The target is a VOC domain-containing protein from Neomicrococcus.

Target sequence: MDRMIFVNLPRRDAAATDAFYAALGFEKNEMFSHENATSWKLSEQILVMSLNEDFYNSFLVNGDKASFGEGTKQMLNAISAESEAEVDQFVANATANGGAIYRPAKADAPGMYSAAIVDPDGHVWEIVYMDMSAWAEGNEAQ

Starting nanobody, numbered sequentially along the chain: EVQLVESGGGLVQAGGSLRLSCVASGIAIGDSVLAWYRQPPGNERDWVATINNDFLFYADSVKGRFTVSRDNAKNTLYLQMNSLEPEDTATYYCWDRNSMIWGQGTLVTVSS

The two are predicted to dock like this:
């Protein structure tokens, strides 16, 4: 059975956060979106749920609350890209629409090109291009 | 296997009231996040209300008129609909967030 993943992220300003993810090209899933939550479909099995803070908190117990990552990041979400140009465009779209660069685009390892941005709510997204042919050739040479 | 069966729909005059039921099996509704959705004729399915533990959330169009509740002993989700308007005409569905399962729906028609 292929599992699905629902990445739940709290938000402070629904309109600002929705504009950000729409500008990144995330596809809005209208049926599961409403005043308290926007559903973004990255693929058939990967959804990002952007939730109003009080709605997000309703799923928490023991006095736990939503975190917006000031000084502390709990997770780094990463998605793949098909090219270095897609990585660069993702960063440009993020910075033009209320986000910021977290880590500038660069080639960190053989066959890899990646960047990280932060969304309006302090959540980090990495975007990674991996040239699998370069990676496979390096491994086979061993 | 999760199943949800709605009932209580029907024809009602504007200003009237109806109570919808959704009987669940295969889950304990006390541990579930449950919602009501509705699909007006010729339109997309719209969110109505969500119950999660003691937290209740409503669409703006129904606030003050609709109340979601549950009875854990009967494993049943309810939607109390008061002050019904013709715009509330729709097929009403219950939905379990954890399993992603829908009920078959129950039709509510509000006549003017």
């Amino acid at each position: 059975m292929d599992r699905m993943i629902f990445v739940n992220l709290p938000r402070r300003d629904a309109a600002a956060t929705d504009a950000f993810y729409a500008a990144l090209g995330f596809e809005k899933n209208e049926m599961f979106s409403h005043e308290n939550a926007t559903s973004w479909k990255l693929s058939e099995q990967i959804l990002v749920m952007s939730l109003n803070e009080d709605f997000y908190n309703s799923f928490l117990v023991n006095g736990d609350k939503a975190s917006f990552g000031e000084g502390t990041k709990q997770m780094l979400n990463a998605i793949s890209a098909e090219s270095e140009a897609e990585v660069d465009q993702f960063v440009a779209n993020a910075t033009a629409n209320g986000g910021a660069i977290y880590r500038p685009a660069k080639a960190d390892a053989p066959g890899m090109y990646s960047a990280a941005i932060v969304d309006p709510d302090g959540h980090v997204w990495e975007i990674v291009y991996m040239d699998m042919s370069a990676w496979a050739e390096g491994n086979e040479a061993q | 296997e999760v199943q949800l069966v709605e009932s209580g729909g029907g024809l009602v005059q504007a200003g009237g009231s109806l109570r919808l039921s959704c009987v669940a099996s295969g889950i304990a509704i006390g541990d579930s996040v449950l919602a009501w959705y509705r699909q007006p004729p010729g339109n997309e399915r719209d969110w109505v209300a969500t119950i999660n533990n003691d937290f209740l959330f409503y669409a703006d169009s129904v606030k003050g008129r609709f109340t979601v509740s549950r009875d854990n002993a009967k494993n049943t989700l309810y939607l109390q609909m008061n002050s019904l308007e013709p715009e509330d005409t729709a097929t009403y569905y219950c939905w379990d967030r954890n399993s992603m399962i829908w009920g078959q729906g129950t039709l509510v028609t509000v006549s003017s």

All structures and outcomes here are computed predictions that no experiment has checked.

Problem: The binder's Asn52, in CDR2, hydrogen-bonds to target Ser58, including its backbone, and rests against Phe59. What is the net effect of Asn52Thr on binding?

Solution: A large predicted loss, with no reliable pose. Threonine is shorter and may not reach Ser58 in this setting.

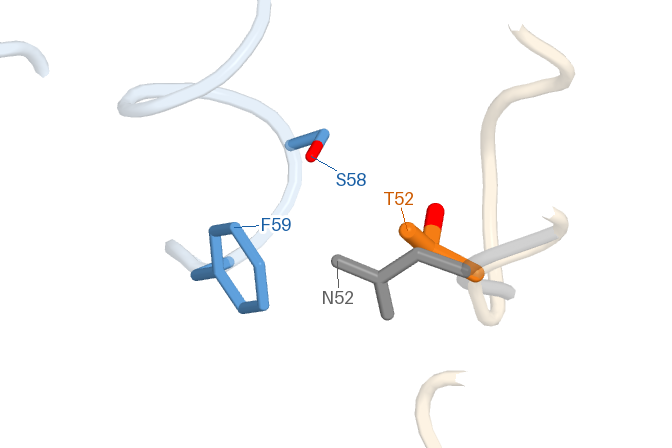
Asn52Thr overlaid on the earlier pose near Ser58 and Phe59, with the old side chain gray, the new orange and the target blue. In every panel, a dashed line is a polar contact in that particular model; the text goes by what most predictions agree on, which may be fewer bonds.

Problem: Phe57, also in CDR2, lies against Asp54, Phe55 and Ser58 of a target helix. Would Phe57Val make the binder better?

Solution: Probably not; it looks far worse, and its placement is uncertain. Valine likely covers too little of the helix.

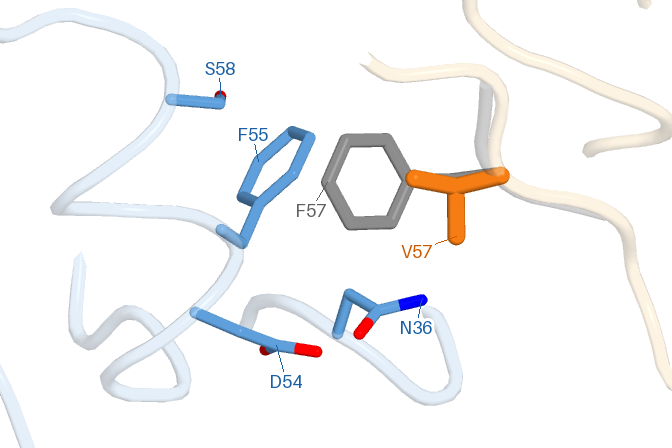
Phe57Val overlaid near target Asp54, Phe55 and Ser58.

Problem: In CDR2, the binder's own Phe55 contacts target Ser58, Phe57 covers the helix, and Ala59 grazes Glu35. Would Phe55Leu + Phe57Glu + Ala59Lys be an upgrade?

Solution: No, a steep predicted downgrade, without a trustworthy pose. Glutamate beside target Asp54 could be repelled, though no replacement is isolated here.

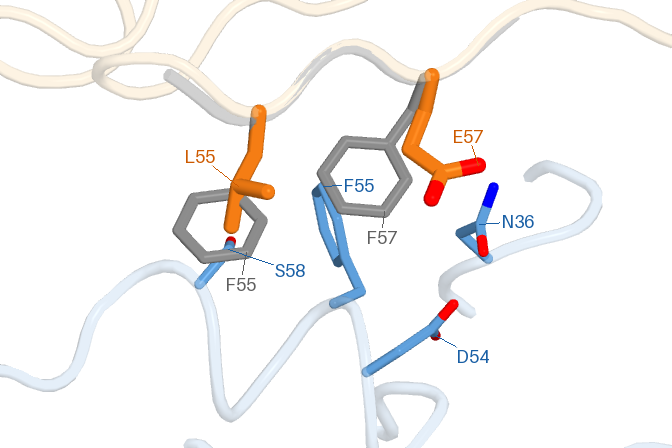
Phe57Glu and Phe55Leu overlaid near target Asp54, Phe55 and Ser58.

Problem: Asn52 and Phe57 hold the helix, while Met100 in CDR3 touches target Phe6. Quick check on Asn52Leu + Phe57Leu + Met100Gln: gain, loss, or wash?

Solution: A heavy predicted loss, with no convincing fit. Giving up hydrogen bonds, a ring and a greasy contact together leaves the blame unclear.

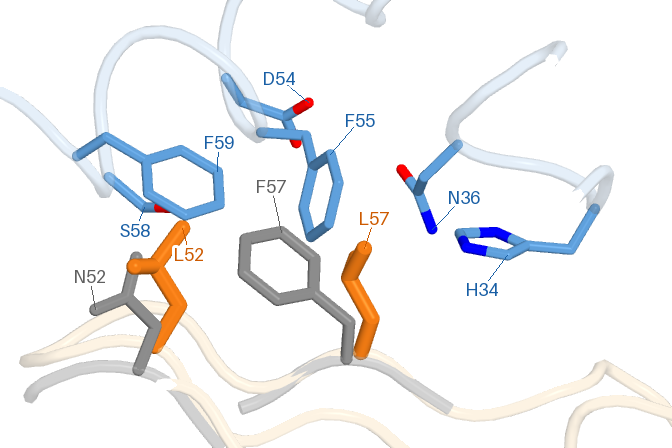
Phe57Leu and Asn52Leu overlaid near target Asp54, Phe55, Ser58 and Phe59.

Problem: Arg97 in CDR3 leans on target Phe59. What is the net effect of Arg97Tyr?

Solution: A predicted gain, and this variant becomes the running best. Tyrosine only brushes Asn8 and Phe59, and Asn52 stops touching Phe59, so contacts don't explain it. A neutral ring may suit these aromatic surroundings better than a charge.

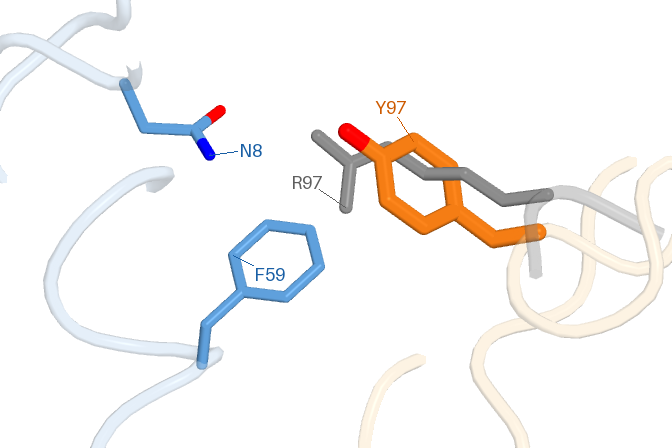
Arg97Tyr beside target Asn8 and Phe59.

Problem: With Tyr97 in place, Asn52 still hydrogen-bonds to target Ser58. Would Asn52Leu improve the binder?

Solution: Probably not; it looks much worse and finds no dependable pose. Leucine's side chain cannot form hydrogen bonds, which likely matters here.

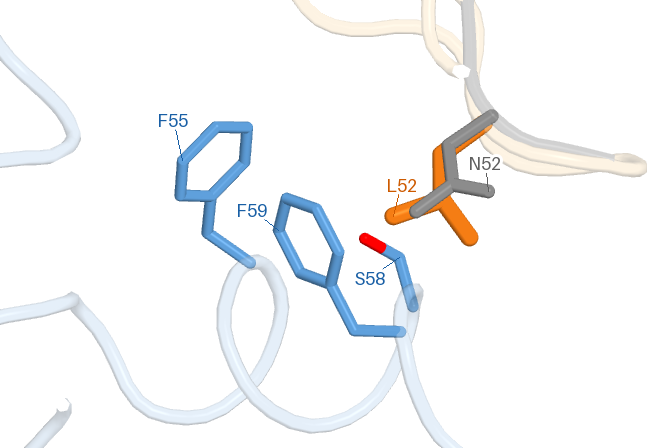
Asn52Leu overlaid near target Phe55, Ser58 and Phe59.

Problem: The binder's Phe55 sits against target Ser58. Suppose someone swaps in Phe55Asp: is that an upgrade?

Solution: No, a big downgrade in the model. Aspartate keeps the contact, but its charge may be unwelcome near a helix carrying Asp54.

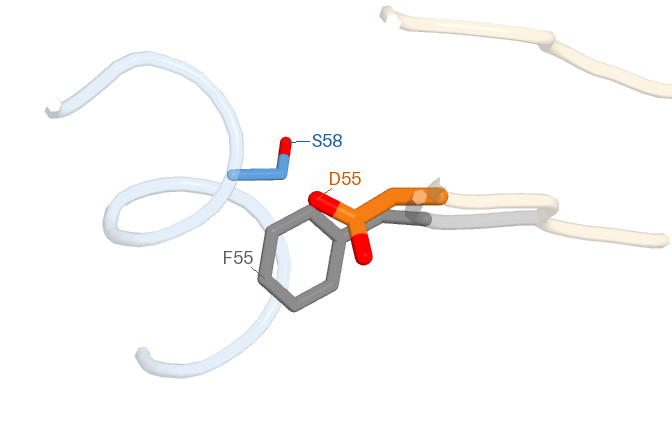
Phe55Asp beside target Ser58.

Problem: Take the same ring on target Ser58. Is Phe55Tyr a gain, loss, or wash?

Solution: A predicted wash, so phenylalanine stays. Tyrosine meets Ser58 too, and its hydroxyl apparently adds nothing.

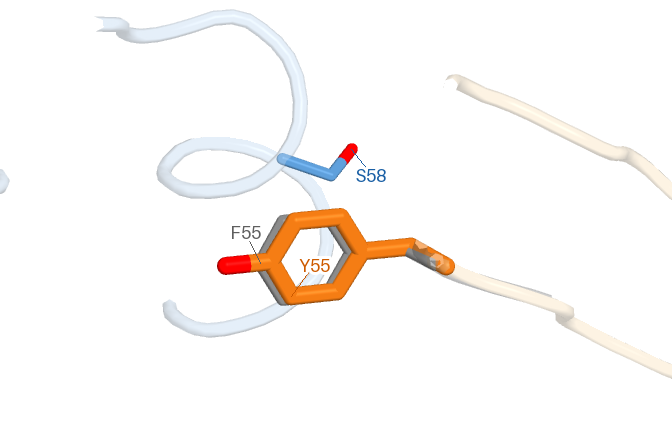
Phe55Tyr beside target Ser58.

Problem: Again starting from Phe55 against target Ser58, what is the net effect of Phe55Leu?

Solution: A predicted loss, milder than with aspartate. Leucine still touches Ser58, so the contacts offer no explanation, but greasiness alone seems insufficient.

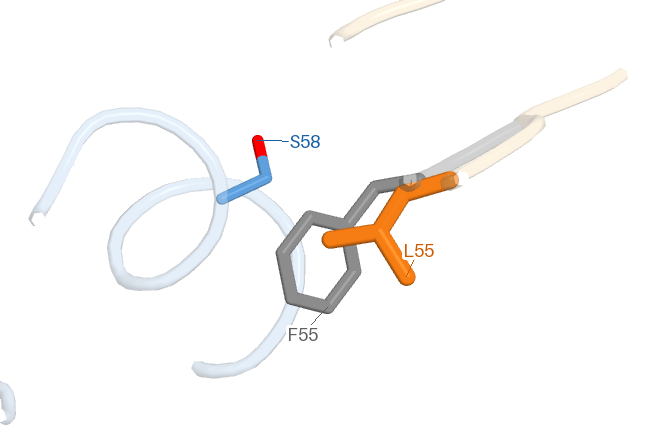
Phe55Leu beside target Ser58.

Problem: Val33 in CDR1 touches target Phe59. Would Val33Gln make the binder better?

Solution: Probably, yes, and it joins Tyr97 in the running best. Glutamine keeps the contact and Asn52 regains its own with Phe59. The longer side chain may help seat the loops around that ring.

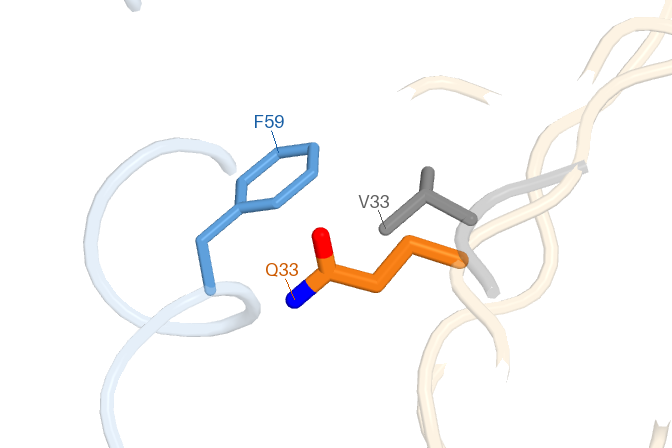
Val33Gln beside target Phe59.

Problem: Trp95, at the base of CDR3, presses on target Phe32. Would Trp95Ile be an upgrade?

Solution: No, a sharp predicted downgrade. Isoleucine hardly reaches Phe32, and although Met100 picks up a contact there, it seemingly cannot replace tryptophan's broad face.

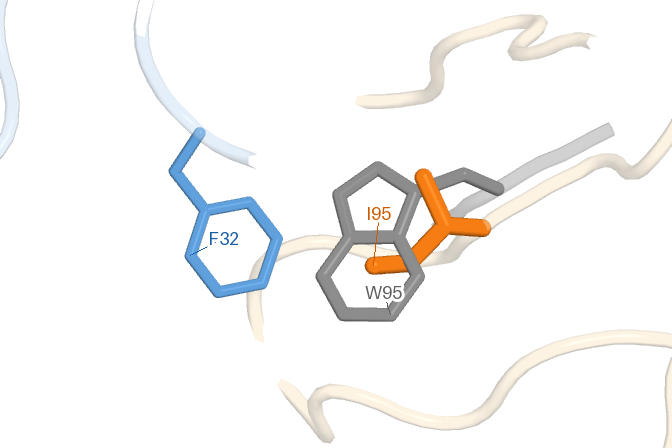
Trp95Ile beside target Phe32.

Problem: Gln33 and Tyr97 now both rest on target Phe59, while Leu34 in CDR1 has no lasting target contact. Gln33Val + Leu34Met + Tyr97Trp: gain, loss, or wash?

Solution: A large predicted loss. Val33 touches Phe59, but neither Met34 nor Trp97 engages the target steadily, and binder Asp60 stops packing against Glu35. Undoing the gain at 33 may contribute, as may tryptophan's bulk.

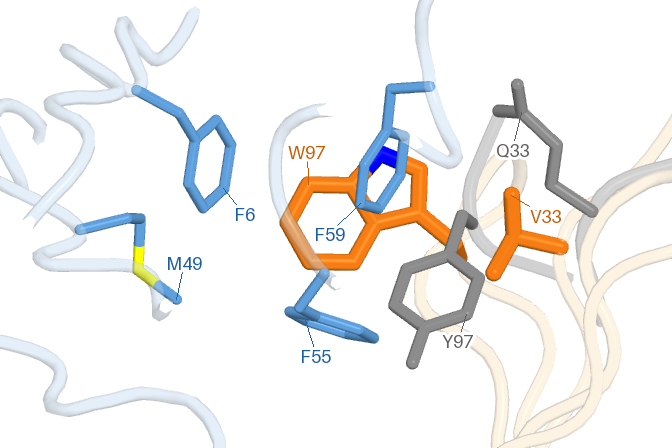
Tyr97Trp and Gln33Val near target Phe6, Met49, Phe55 and Phe59.

Problem: The binder's Ala59 just skims target Glu35. What is the net effect of Ala59Arg?

Solution: Essentially none is predicted, so alanine stays. Despite the opposite charges, arginine also only skims Glu35, with no salt bridge evident.

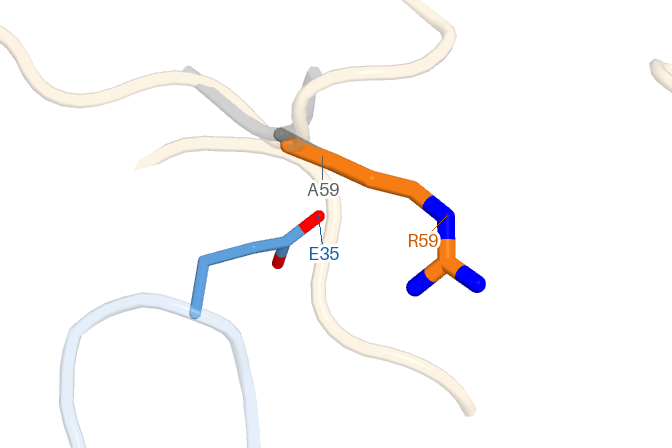
Ala59Arg beside target Glu35.

Problem: Ala59 borders target Glu35, Trp95 covers Phe32, and Tyr97 meets Phe59. Would Ala59Leu + Trp95Val + Tyr97Val improve things?

Solution: Probably not; it looks far worse, with no credible pose. Shrinking Trp95 hurt on its own earlier, making it a plausible contributor.

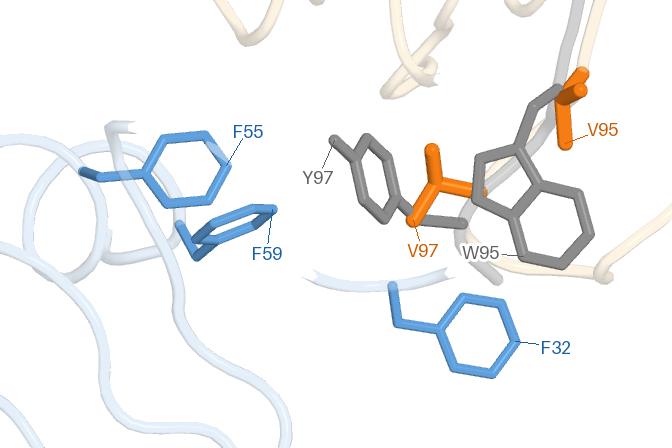
Tyr97Val and Trp95Val overlaid near target Phe32, Phe55 and Phe59.

Problem: In CDR2, Thr50 contacts target Phe55, Asn53 grazes Ser58, and binder Phe55 rests on Ser58. Would Thr50Leu + Asn53Thr + Phe55Tyr be an upgrade?

Solution: No, a severe predicted downgrade, and the pose is uncertain. Phe55Tyr was neutral earlier, so suspicion falls on the other two; leucine might crowd the helix.

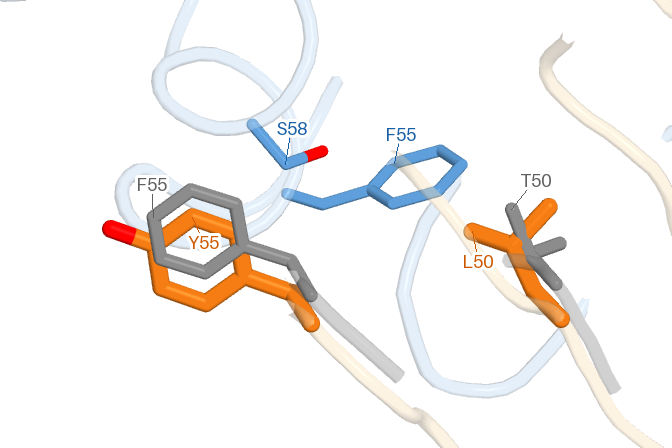
Phe55Tyr and Thr50Leu overlaid near target Phe55 and Ser58.

Problem: Phe57 still spans target Asp54, Phe55 and Ser58. Quick check on Phe57Ala: gain, loss, or wash?

Solution: A major predicted loss, with no reliable placement. As with valine, removing the ring probably leaves this patch uncovered.

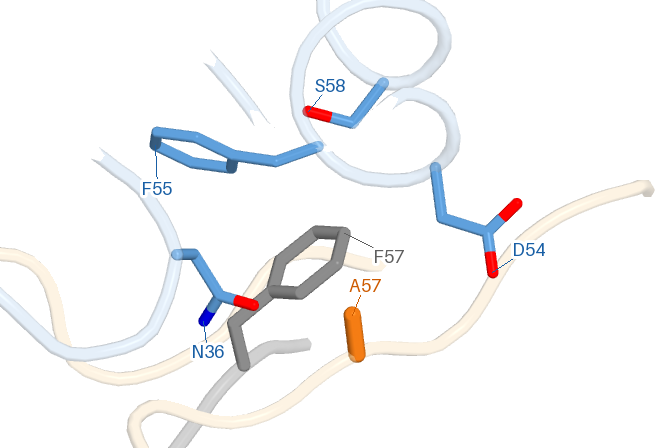
Phe57Ala overlaid near target Asp54, Phe55 and Ser58.

Problem: Asn52 hydrogen-bonds to target Ser58 and touches Phe59, binder Phe55 rests on Ser58, and Ala59 grazes Glu35. What is the net effect of Asn52Thr + Phe55Ser + Ala59Arg?

Solution: A predicted gain, and all three are kept. Thr52 preserves asparagine's hydrogen bonds and packing, while Ser55 and Arg59 only brush Ser58 and Glu35, respectively. Yet Asn52Thr alone fared very badly in the starting design. Perhaps a small residue at 55 lets threonine approach, or Gln33 and Tyr97 steady the pose; no variant separates these possibilities.

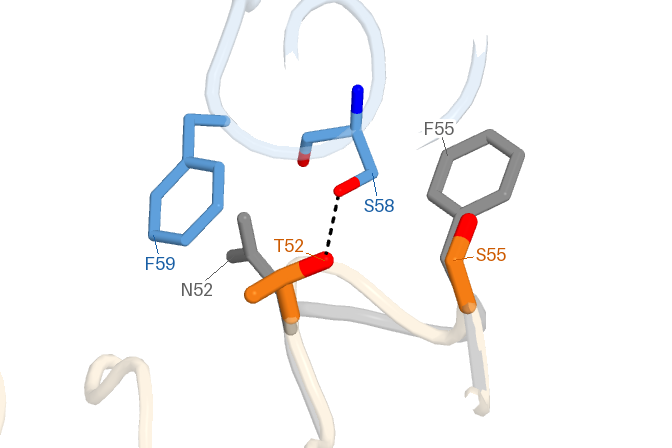
Asn52Thr and Phe55Ser beside target Ser58 and Phe59.

That variant is the best overall. It carries Val33Gln + Asn52Thr + Phe55Ser + Ala59Arg + Arg97Tyr and is predicted to bind far better than the start, with a confidently modelled interface.

Final sequence: EVQLVESGGGLVQAGGSLRLSCVASGIAIGDSQLAWYRQPPGNERDWVATITNDSLFYRDSVKGRFTVSRDNAKNTLYLQMNSLEPEDTATYYCWDYNSMIWGQGTLVTVSS

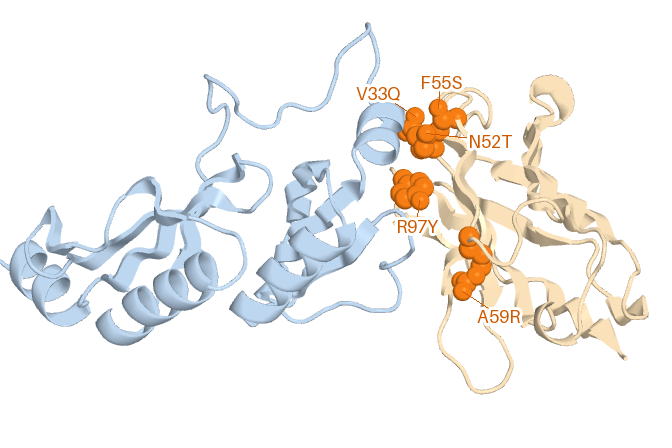
The final complex, with the target pale blue, the binder pale orange and the changed side chains as orange spheres.

The predictions favor aromatic cover at two places: binder Phe57 over the target's Asp54, Phe55 and Ser58, and Trp95 on Phe32. They also favor hydrogen bonds to Ser58 from a small polar residue at binder position 52, joined in the final design by one from Asn53 to Ser58's backbone. Target Phe59 is best served by Gln33 and Tyr97.

Around this core, binder Thr50 meets target Phe55 and Met100 meets Phe6, while framework residues Arg45, Trp47, Asp60 and Trp102 meet Met31, His34, Glu35 and Phe32, respectively. None of these is varied alone, so their preferences remain open.

In the binder, the predictions argue against shrinking Phe57 or Trp95, putting leucine at 52, or putting aspartate or leucine at 55. Arginine at 59 brings no predicted benefit by itself, and threonine at 52 is favored only in combination, so it is best kept with the replacements that accompany it here.